The target is a ribosomal protein L7Ae family protein from Clostridia.

Target sequence: MKPDKVLSLLGLSKKAGKIESGNFCVEKAVKAGKAYLVLIANDASANTKKDIENMCSYYEVPWKFYGDKDSLGTAIGNEYRVCVALTDEGFAKAIEKLL

Starting nanobody, numbered sequentially along the chain: DVQLVESGGGLVQAGGSLRLSCAASGFTISDYVMYWGRQAPGKGREWVSGIYGDPPAIAYASSVKGRFTISRDNAKNTLYLQMNNLKPEDTALYYCAKFWFGGGKKYDYWGQGTQVTVSS

Backbone model:
Amino acid sequence: MKPDKVLSLLGLSKKAGKIESGNFCVEKAVKAGKAYLVLIANDASANTKKDIENMCSYYEVPWKFYGDKDSLGTAIGNEYRVCVALTDEGFAKAIEKLL
Amino acid sequence: DVQLVESGGGLVQAGGSLRLSCAASGFTISDYVMYWGRQAPGKGREWVSGIYGDPPAIAYASSVKGRFTISRDNAKNTLYLQMNNLKPEDTALYYCAKFWFGGGKKYDYWGQGTQVTVSS
């Protein structure tokens, strides 16, 4: 089975305390200027996707769709997560290189 | 076959230093998240430090940050943990691990570990 390098690196980022997850915490991080990359689950609702995309565009934070709510949550040791924010530039750049 | 062999543990006085090594075979360590964990007697496993990528992304548990340094030598396929200013609470079995995700699941592979004992 081939490793998912993005999800593996998310797991490391979470252990480092450099992840915020879920709509509220991601919104807070983006608005505070602490988010360097936001990943959005492909199976998030249309309204959720639109809200996050608009927010990230306004605050000039890069975003990408990746995985699904189950895989994003599992990667960071949680149940379903619609989105995650990388709060460290080095981890965010490392993940972006894989996308 | 995948194999992780830790070494460098031992008995050391508080304030001392040790360098742990983890020789990996059967896979290329730079392709995976590699980390050190530890387990004190009667306690659960604690994540200590991890490394991934090139240039490397490195993370430390707050309890060891500033005292421990993770590194790797890709040519020797070996992971290291430099432990400085050791404390009695650092006493544990230290193991290295290969970590990855695939098929929506988290996978770990663990070495047998090397014992570190810090006397006061």

All structures and binding outcomes described here come from computation, and none is an experimental measurement.

The first mutant swaps Y to K at position 52 in CDR2 and G to R at position 103 in CDR3, and it ranks far lower than the starting sequence. The binder's Y52 lies against target K5 and L9, while G103 only grazes target M1. The mutant cannot be placed on the target with confidence. Trading an aromatic ring for a positive charge near a lysine is a plausible cause, but either swap could be responsible, and neither is kept.

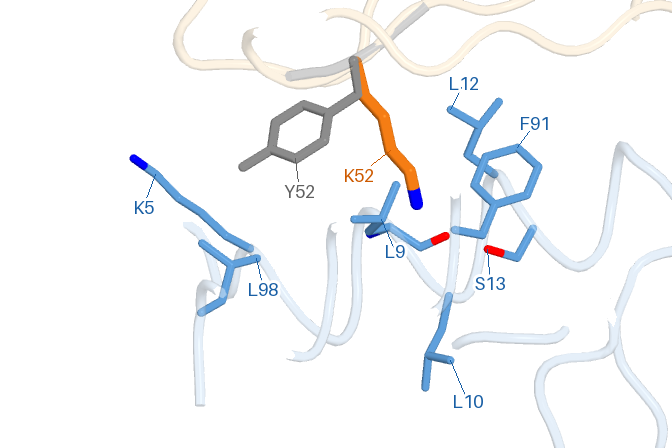
Y to K at position 52, overlaid on the earlier pose, with the old side chain gray, the new one orange and target residues including K5, L9 and L12 blue. Each close-up shows one of several predicted models, with close polar atoms joined by dashes; the discussion ignores those that don't recur across predictions.

Swapping F to V at position 99 in CDR3 is predicted to strengthen binding greatly. F99 sits against target S8 and G11, whereas the valine makes no consistent contact. Since the gain comes with less contact, the ring may have been crowding this helix and keeping the rest of the binder from settling. This mutant becomes the parent sequence.

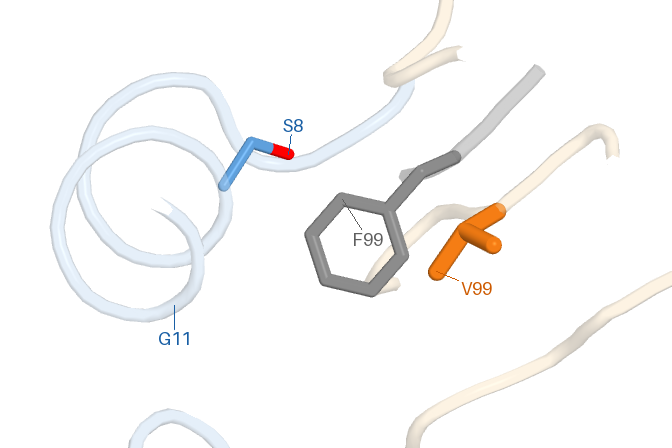
F to V at position 99, beside target S8 and G11.

With A to L at position 57 in CDR2 and G to L at position 102 in CDR3, the modelled interaction gets stronger. A57 meets only target F91, but L57 also reaches L9 and G90. G102 has no consistent partner, while L102 rests on target M1 and K2. Both leucines add nonpolar contact, so the gain cannot be assigned to one, and both enter the parent sequence.

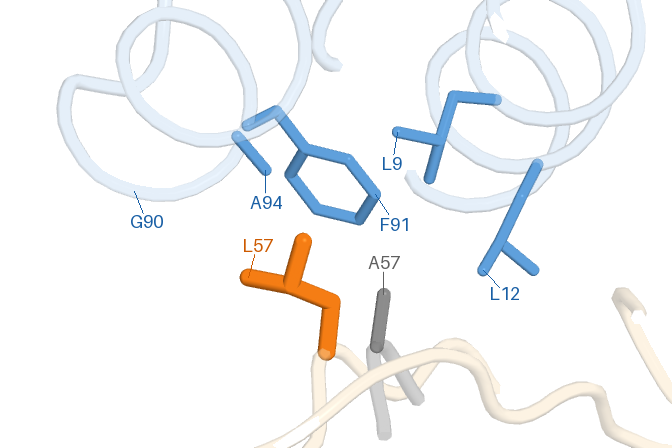
A to L at position 57, among target L9, L12, G90, F91 and A94.

Combining V to T at position 33 in CDR1 with G to Q at position 104 in CDR3 is predicted to weaken binding. V33 rests on target S8, but the more polar threonine only skims S8, L9 and L12. Q104 replaces glycine's faint contacts with packing on target D68 and S71 and a hydrogen bond to D68. Such a bond may gain little if it merely replaces bonds to water, though the contacts do not show which swap does the harm. Both are dropped.

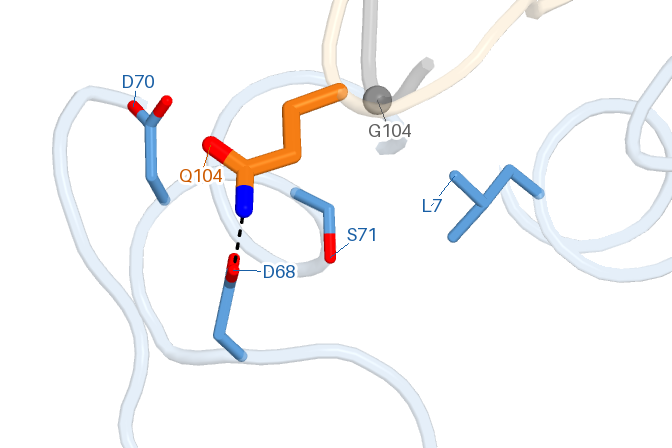
G to Q at position 104, near target L7, D68, D70 and S71.

The mutant carrying Y to R at position 52 and G to S at position 103 is expected to be a far weaker binder than the parent sequence. The tyrosine that covers target L9 is gone, and no reliable bound arrangement emerges. Two severe losses now share a positive charge at position 52 while differing at 103, which points to the tyrosine's replacement without isolating it. The parent sequence stands.

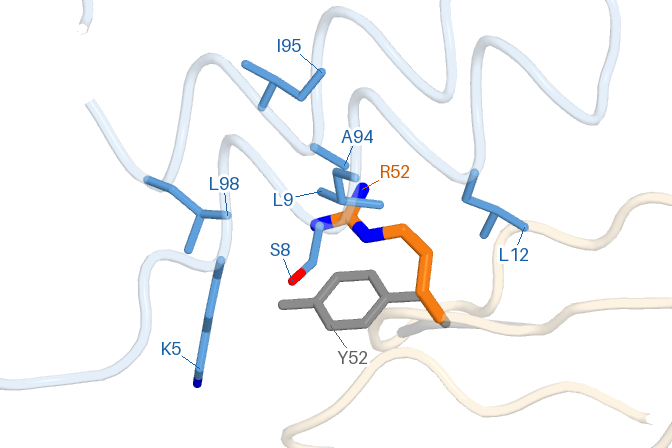
Y to R at position 52, overlaid on the earlier pose, with target residues including K5, S8, L9 and L12.

Y to D at position 32 in CDR1, together with F to G at position 101 in CDR3, is predicted to be damaging. Y32 leans on target P3, whereas D32 only brushes K5. F101 forms a backbone-to-backbone hydrogen bond with target D4 and nestles among L7, S8, T74 and A75, and glycine retains only traces of this contact. Binder D31 gains a backbone hydrogen bond to target K5, and L102 trades target K2 for T74, but this apparently cannot make up for two missing rings. Neither swap is kept.

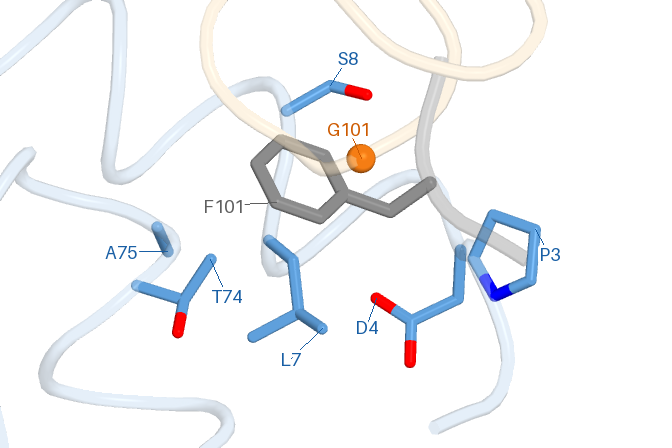
F to G at position 101, with target P3, D4, L7, S8, T74 and A75.

Changing D to S at position 31 in CDR1 leaves the ranking about the same. Either residue makes only glancing contact with target K5, so the aspartate's charge seems to contribute little despite the nearby lysine. The parent sequence keeps D31.

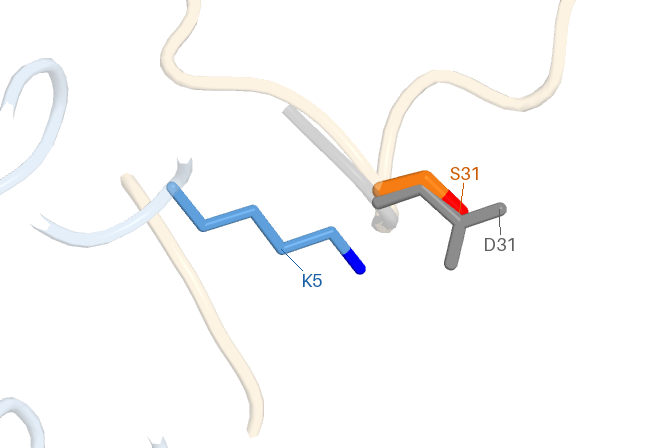
D to S at position 31, next to target K5.

A swap of V to G at position 99 is predicted to be tolerated, with no gain. Valine just grazes target S8 in the parent sequence, and glycine has no lasting contact. This supports the idea that the earlier benefit comes from removing phenylalanine's bulk rather than from anything valine adds. V99 stays.

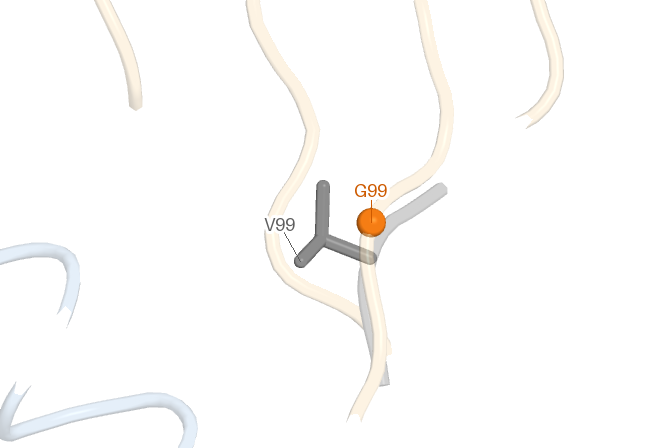
V to G at position 99, with no target residue close enough to draw.

For D to E at position 31, the modelled interaction is essentially unchanged. The longer acid still only brushes target K5, so extra reach does not appear to produce a useful salt bridge. The swap is not carried forward.

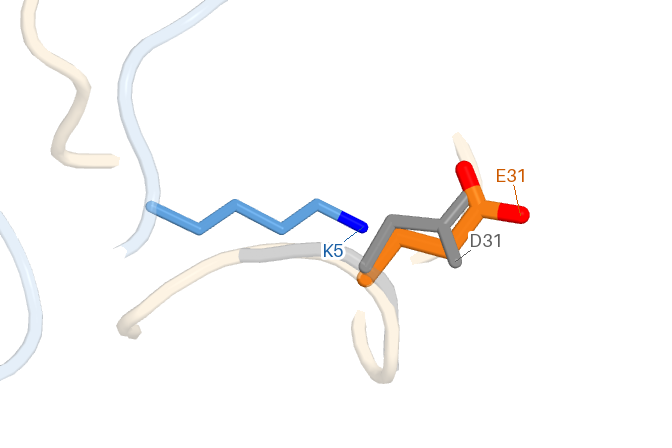
D to E at position 31, next to target K5.

The mutant with F to K at position 101 ranks lower. Lysine loses the backbone hydrogen bond to target D4 and the close fit against L7, S8, T74 and A75, keeping only light contact with D4, S8 and T74. Binder D31 again gains a backbone hydrogen bond to target K5, without rescuing the design. This single swap shows that F101 matters in its own right, probably because a flexible, charged chain fills this largely nonpolar site poorly. F101 is retained.

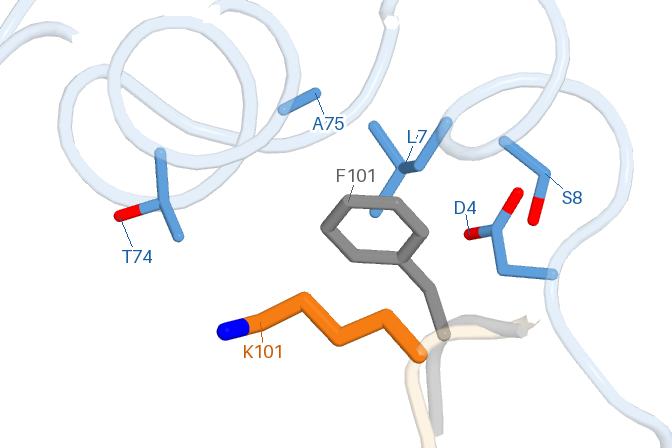
F to K at position 101, with target D4, L7, S8, T74 and A75.

G to A at position 104 makes little difference to predicted binding. Glycine skims target L7, S71 and T74, while alanine settles on S71, and binder L102 loses its contact with target K2. There seems to be room for a methyl group but no net reward, so the parent sequence is unchanged.

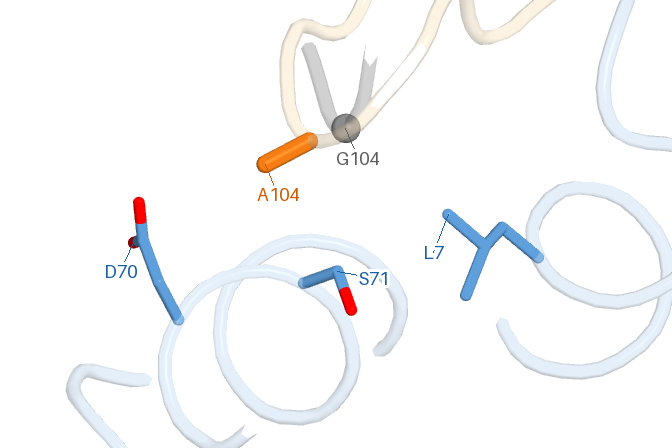
G to A at position 104, near target L7, D70 and S71.

Swapping W to Y at position 100 in CDR3 is predicted to be tolerated. Tryptophan has only marginal contact with target S8, and tyrosine is similarly loose against P3 and S8. Neither ring is closely engaged, which may be why they are interchangeable. W100 remains.

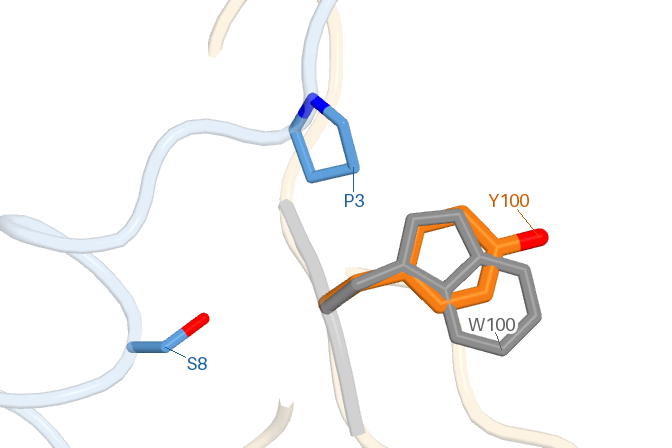
W to Y at position 100, beside target P3 and S8.

A mutant pairing W to F at position 100 with L to G at position 102 ranks level with the parent sequence. The loop appears to rearrange: F100 lies on target P3 and makes a backbone hydrogen bond with D4, while G102 leaves M1 and K2 to hover near L7, S8, G11, T74 and A75. Binder D31 gains a backbone hydrogen bond to target K5, and V33 reaches target L9. Either these contacts offset the missing leucine or L102 contributes little. The pair is not adopted.

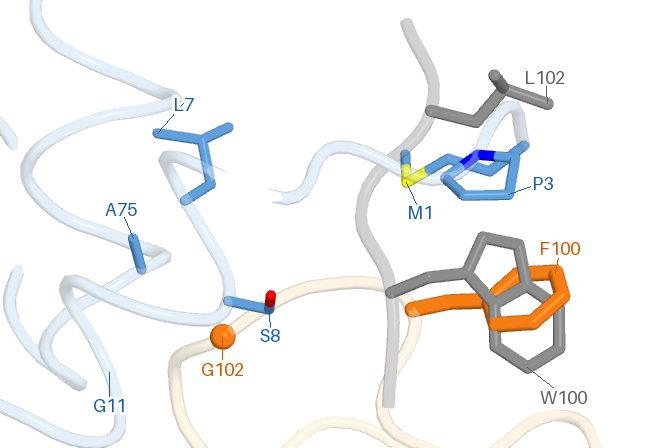
W to F at position 100 and L to G at position 102, with the old binder overlaid on the new pose near target M1, P3, L7, S8, G11 and A75.

With A to L at position 59 in CDR2, the modelled interaction gets much weaker. Alanine fits against target K15 and A16, and leucine touches both and adds L12. The contacts alone do not explain the loss, but a likely reading is that the larger side chain wedges into a close approach to the helix and strains the fit. A59 is kept.

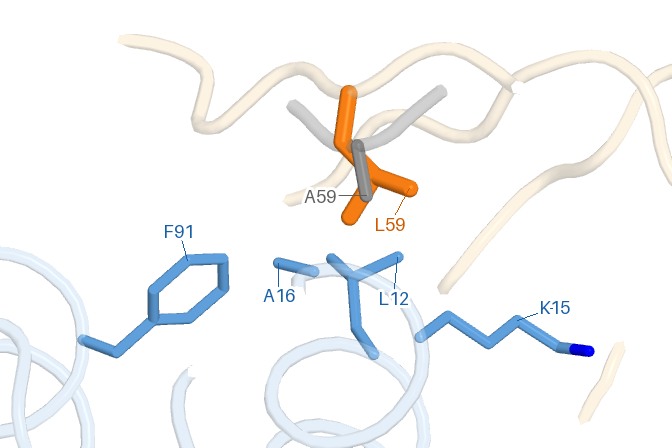
A to L at position 59, among target L12, K15, A16 and F91.

G to L at position 103 is predicted to be neutral. Leucine turns a faint touch on target M1 into firmer packing, but neighbouring binder L102 lets go of target K2. One contact seems to be traded for another, and the parent sequence stays as it is.

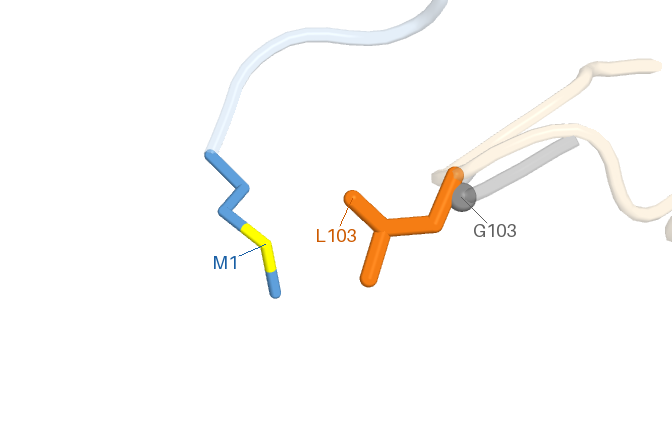
G to L at position 103, beside target M1.

The mutant with G to H at position 103 also ranks about the same. Histidine lies against target M1, again at the cost of the contact between binder L102 and target K2. Two quite different side chains behave alike, suggesting that covering the target's N-terminal residue from here offers little. G103 remains.

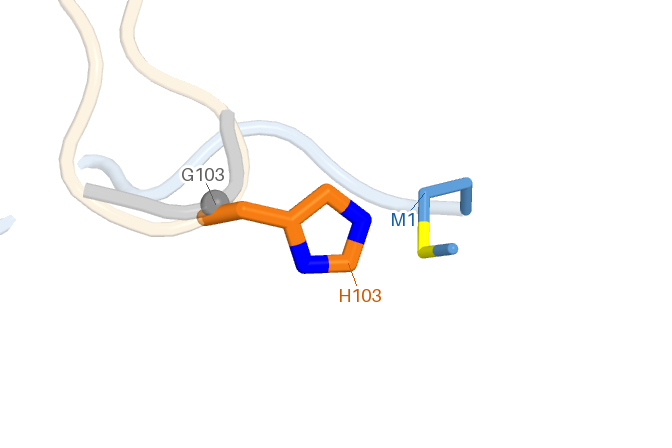
G to H at position 103, beside target M1.

Together, V to N at position 33 and G to Y at position 104 leave predicted binding about where it is. N33 keeps valine's contact with target S8 and adds a hydrogen bond to its backbone, while Y104 rests on target S71. Binder Y35, Y52 and A59 gain contacts with target K15, S8 and L12 respectively, and L102 loses target K2. The richer network brings no net advantage, for reasons the contacts do not reveal, and neither swap is kept.

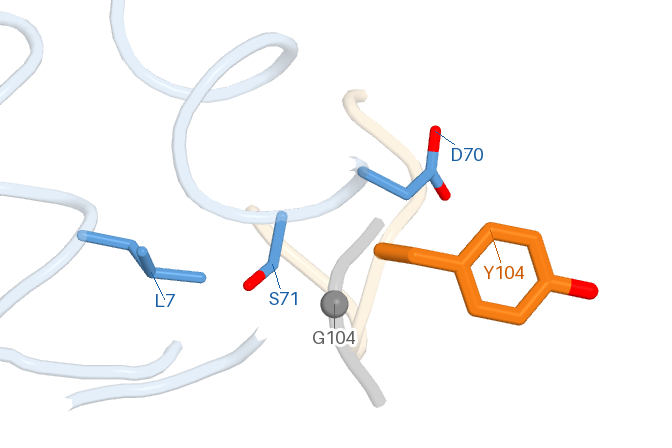
G to Y at position 104, near target L7, D70 and S71.

Swapping D to L at position 108 in CDR3 is predicted to be advantageous. Neither residue has a consistent contact with the target, so the interface offers no direct explanation. Replacing an acid with a nonpolar side chain might help CDR3 hold its bound shape, but that is conjecture. L108 joins the parent sequence.

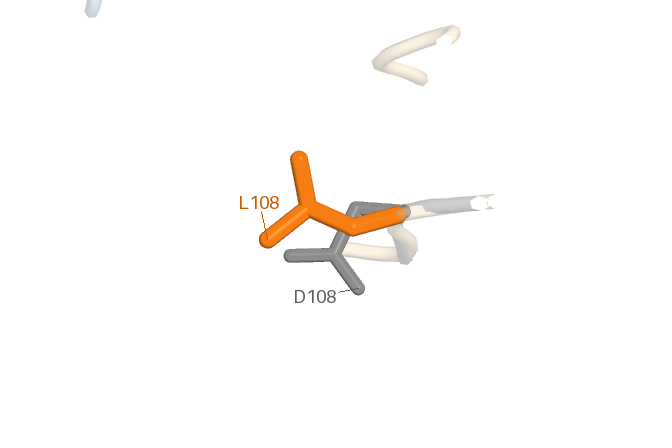
D to L at position 108, with no target residue close enough to draw.

The best design overall carries A to L at position 57, F to V at position 99, G to L at position 102 and D to L at position 108. It ranks far higher than the start, and its interface is predicted with confidence.

Final sequence: DVQLVESGGGLVQAGGSLRLSCAASGFTISDYVMYWGRQAPGKGREWVSGIYGDPPLIAYASSVKGRFTISRDNAKNTLYLQMNNLKPEDTALYYCAKVWFLGGKKYLYWGQGTQVTVSS

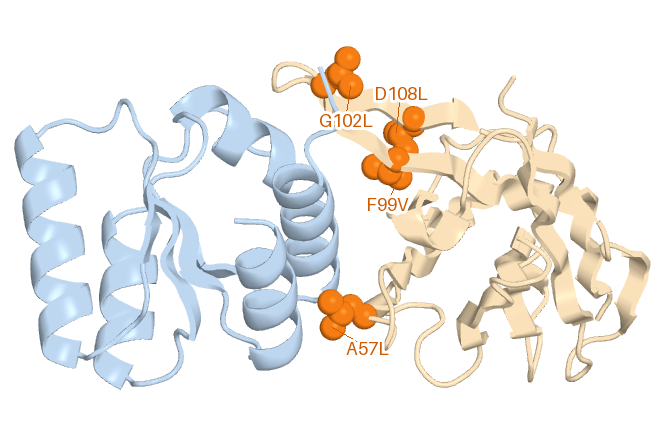
The whole final complex, with the target pale blue, the binder pale orange and the side chains that differ from the start as orange spheres.

Against this target, the predictions favor a mostly nonpolar binding surface with side chains of carefully matched size. They favor phenylalanine at binder position 101, where the ring meets target L7, S8, T74 and A75 and the backbone bonds to D4. They also favor tyrosine at 52 against target L9, although that evidence comes from paired swaps. Leucines at 57, on target G90 and F91, and at 102, on target M1, K2 and P3, help as a pair, with the need for L102 less certain. Binder Y32 on target P3, V33 on S8 and L12, and framework W47 on K15 complete the interface, though none is tested alone.

Elsewhere, the predictions favor alanine at binder position 59, against target K15 and A16, a small residue such as valine or glycine at 99, and leucine over aspartate at 108 despite its lack of steady target contact. Positions 31, 100, 103 and 104 accept the single swaps tried without benefit, though only aromatics are sampled at 100. The changes to avoid are bulk at 59 or 99 and loss of the rings at 52 or 101, including their replacement by positive charges. An extra contact or hydrogen bond is not enough on its own to strengthen predicted binding.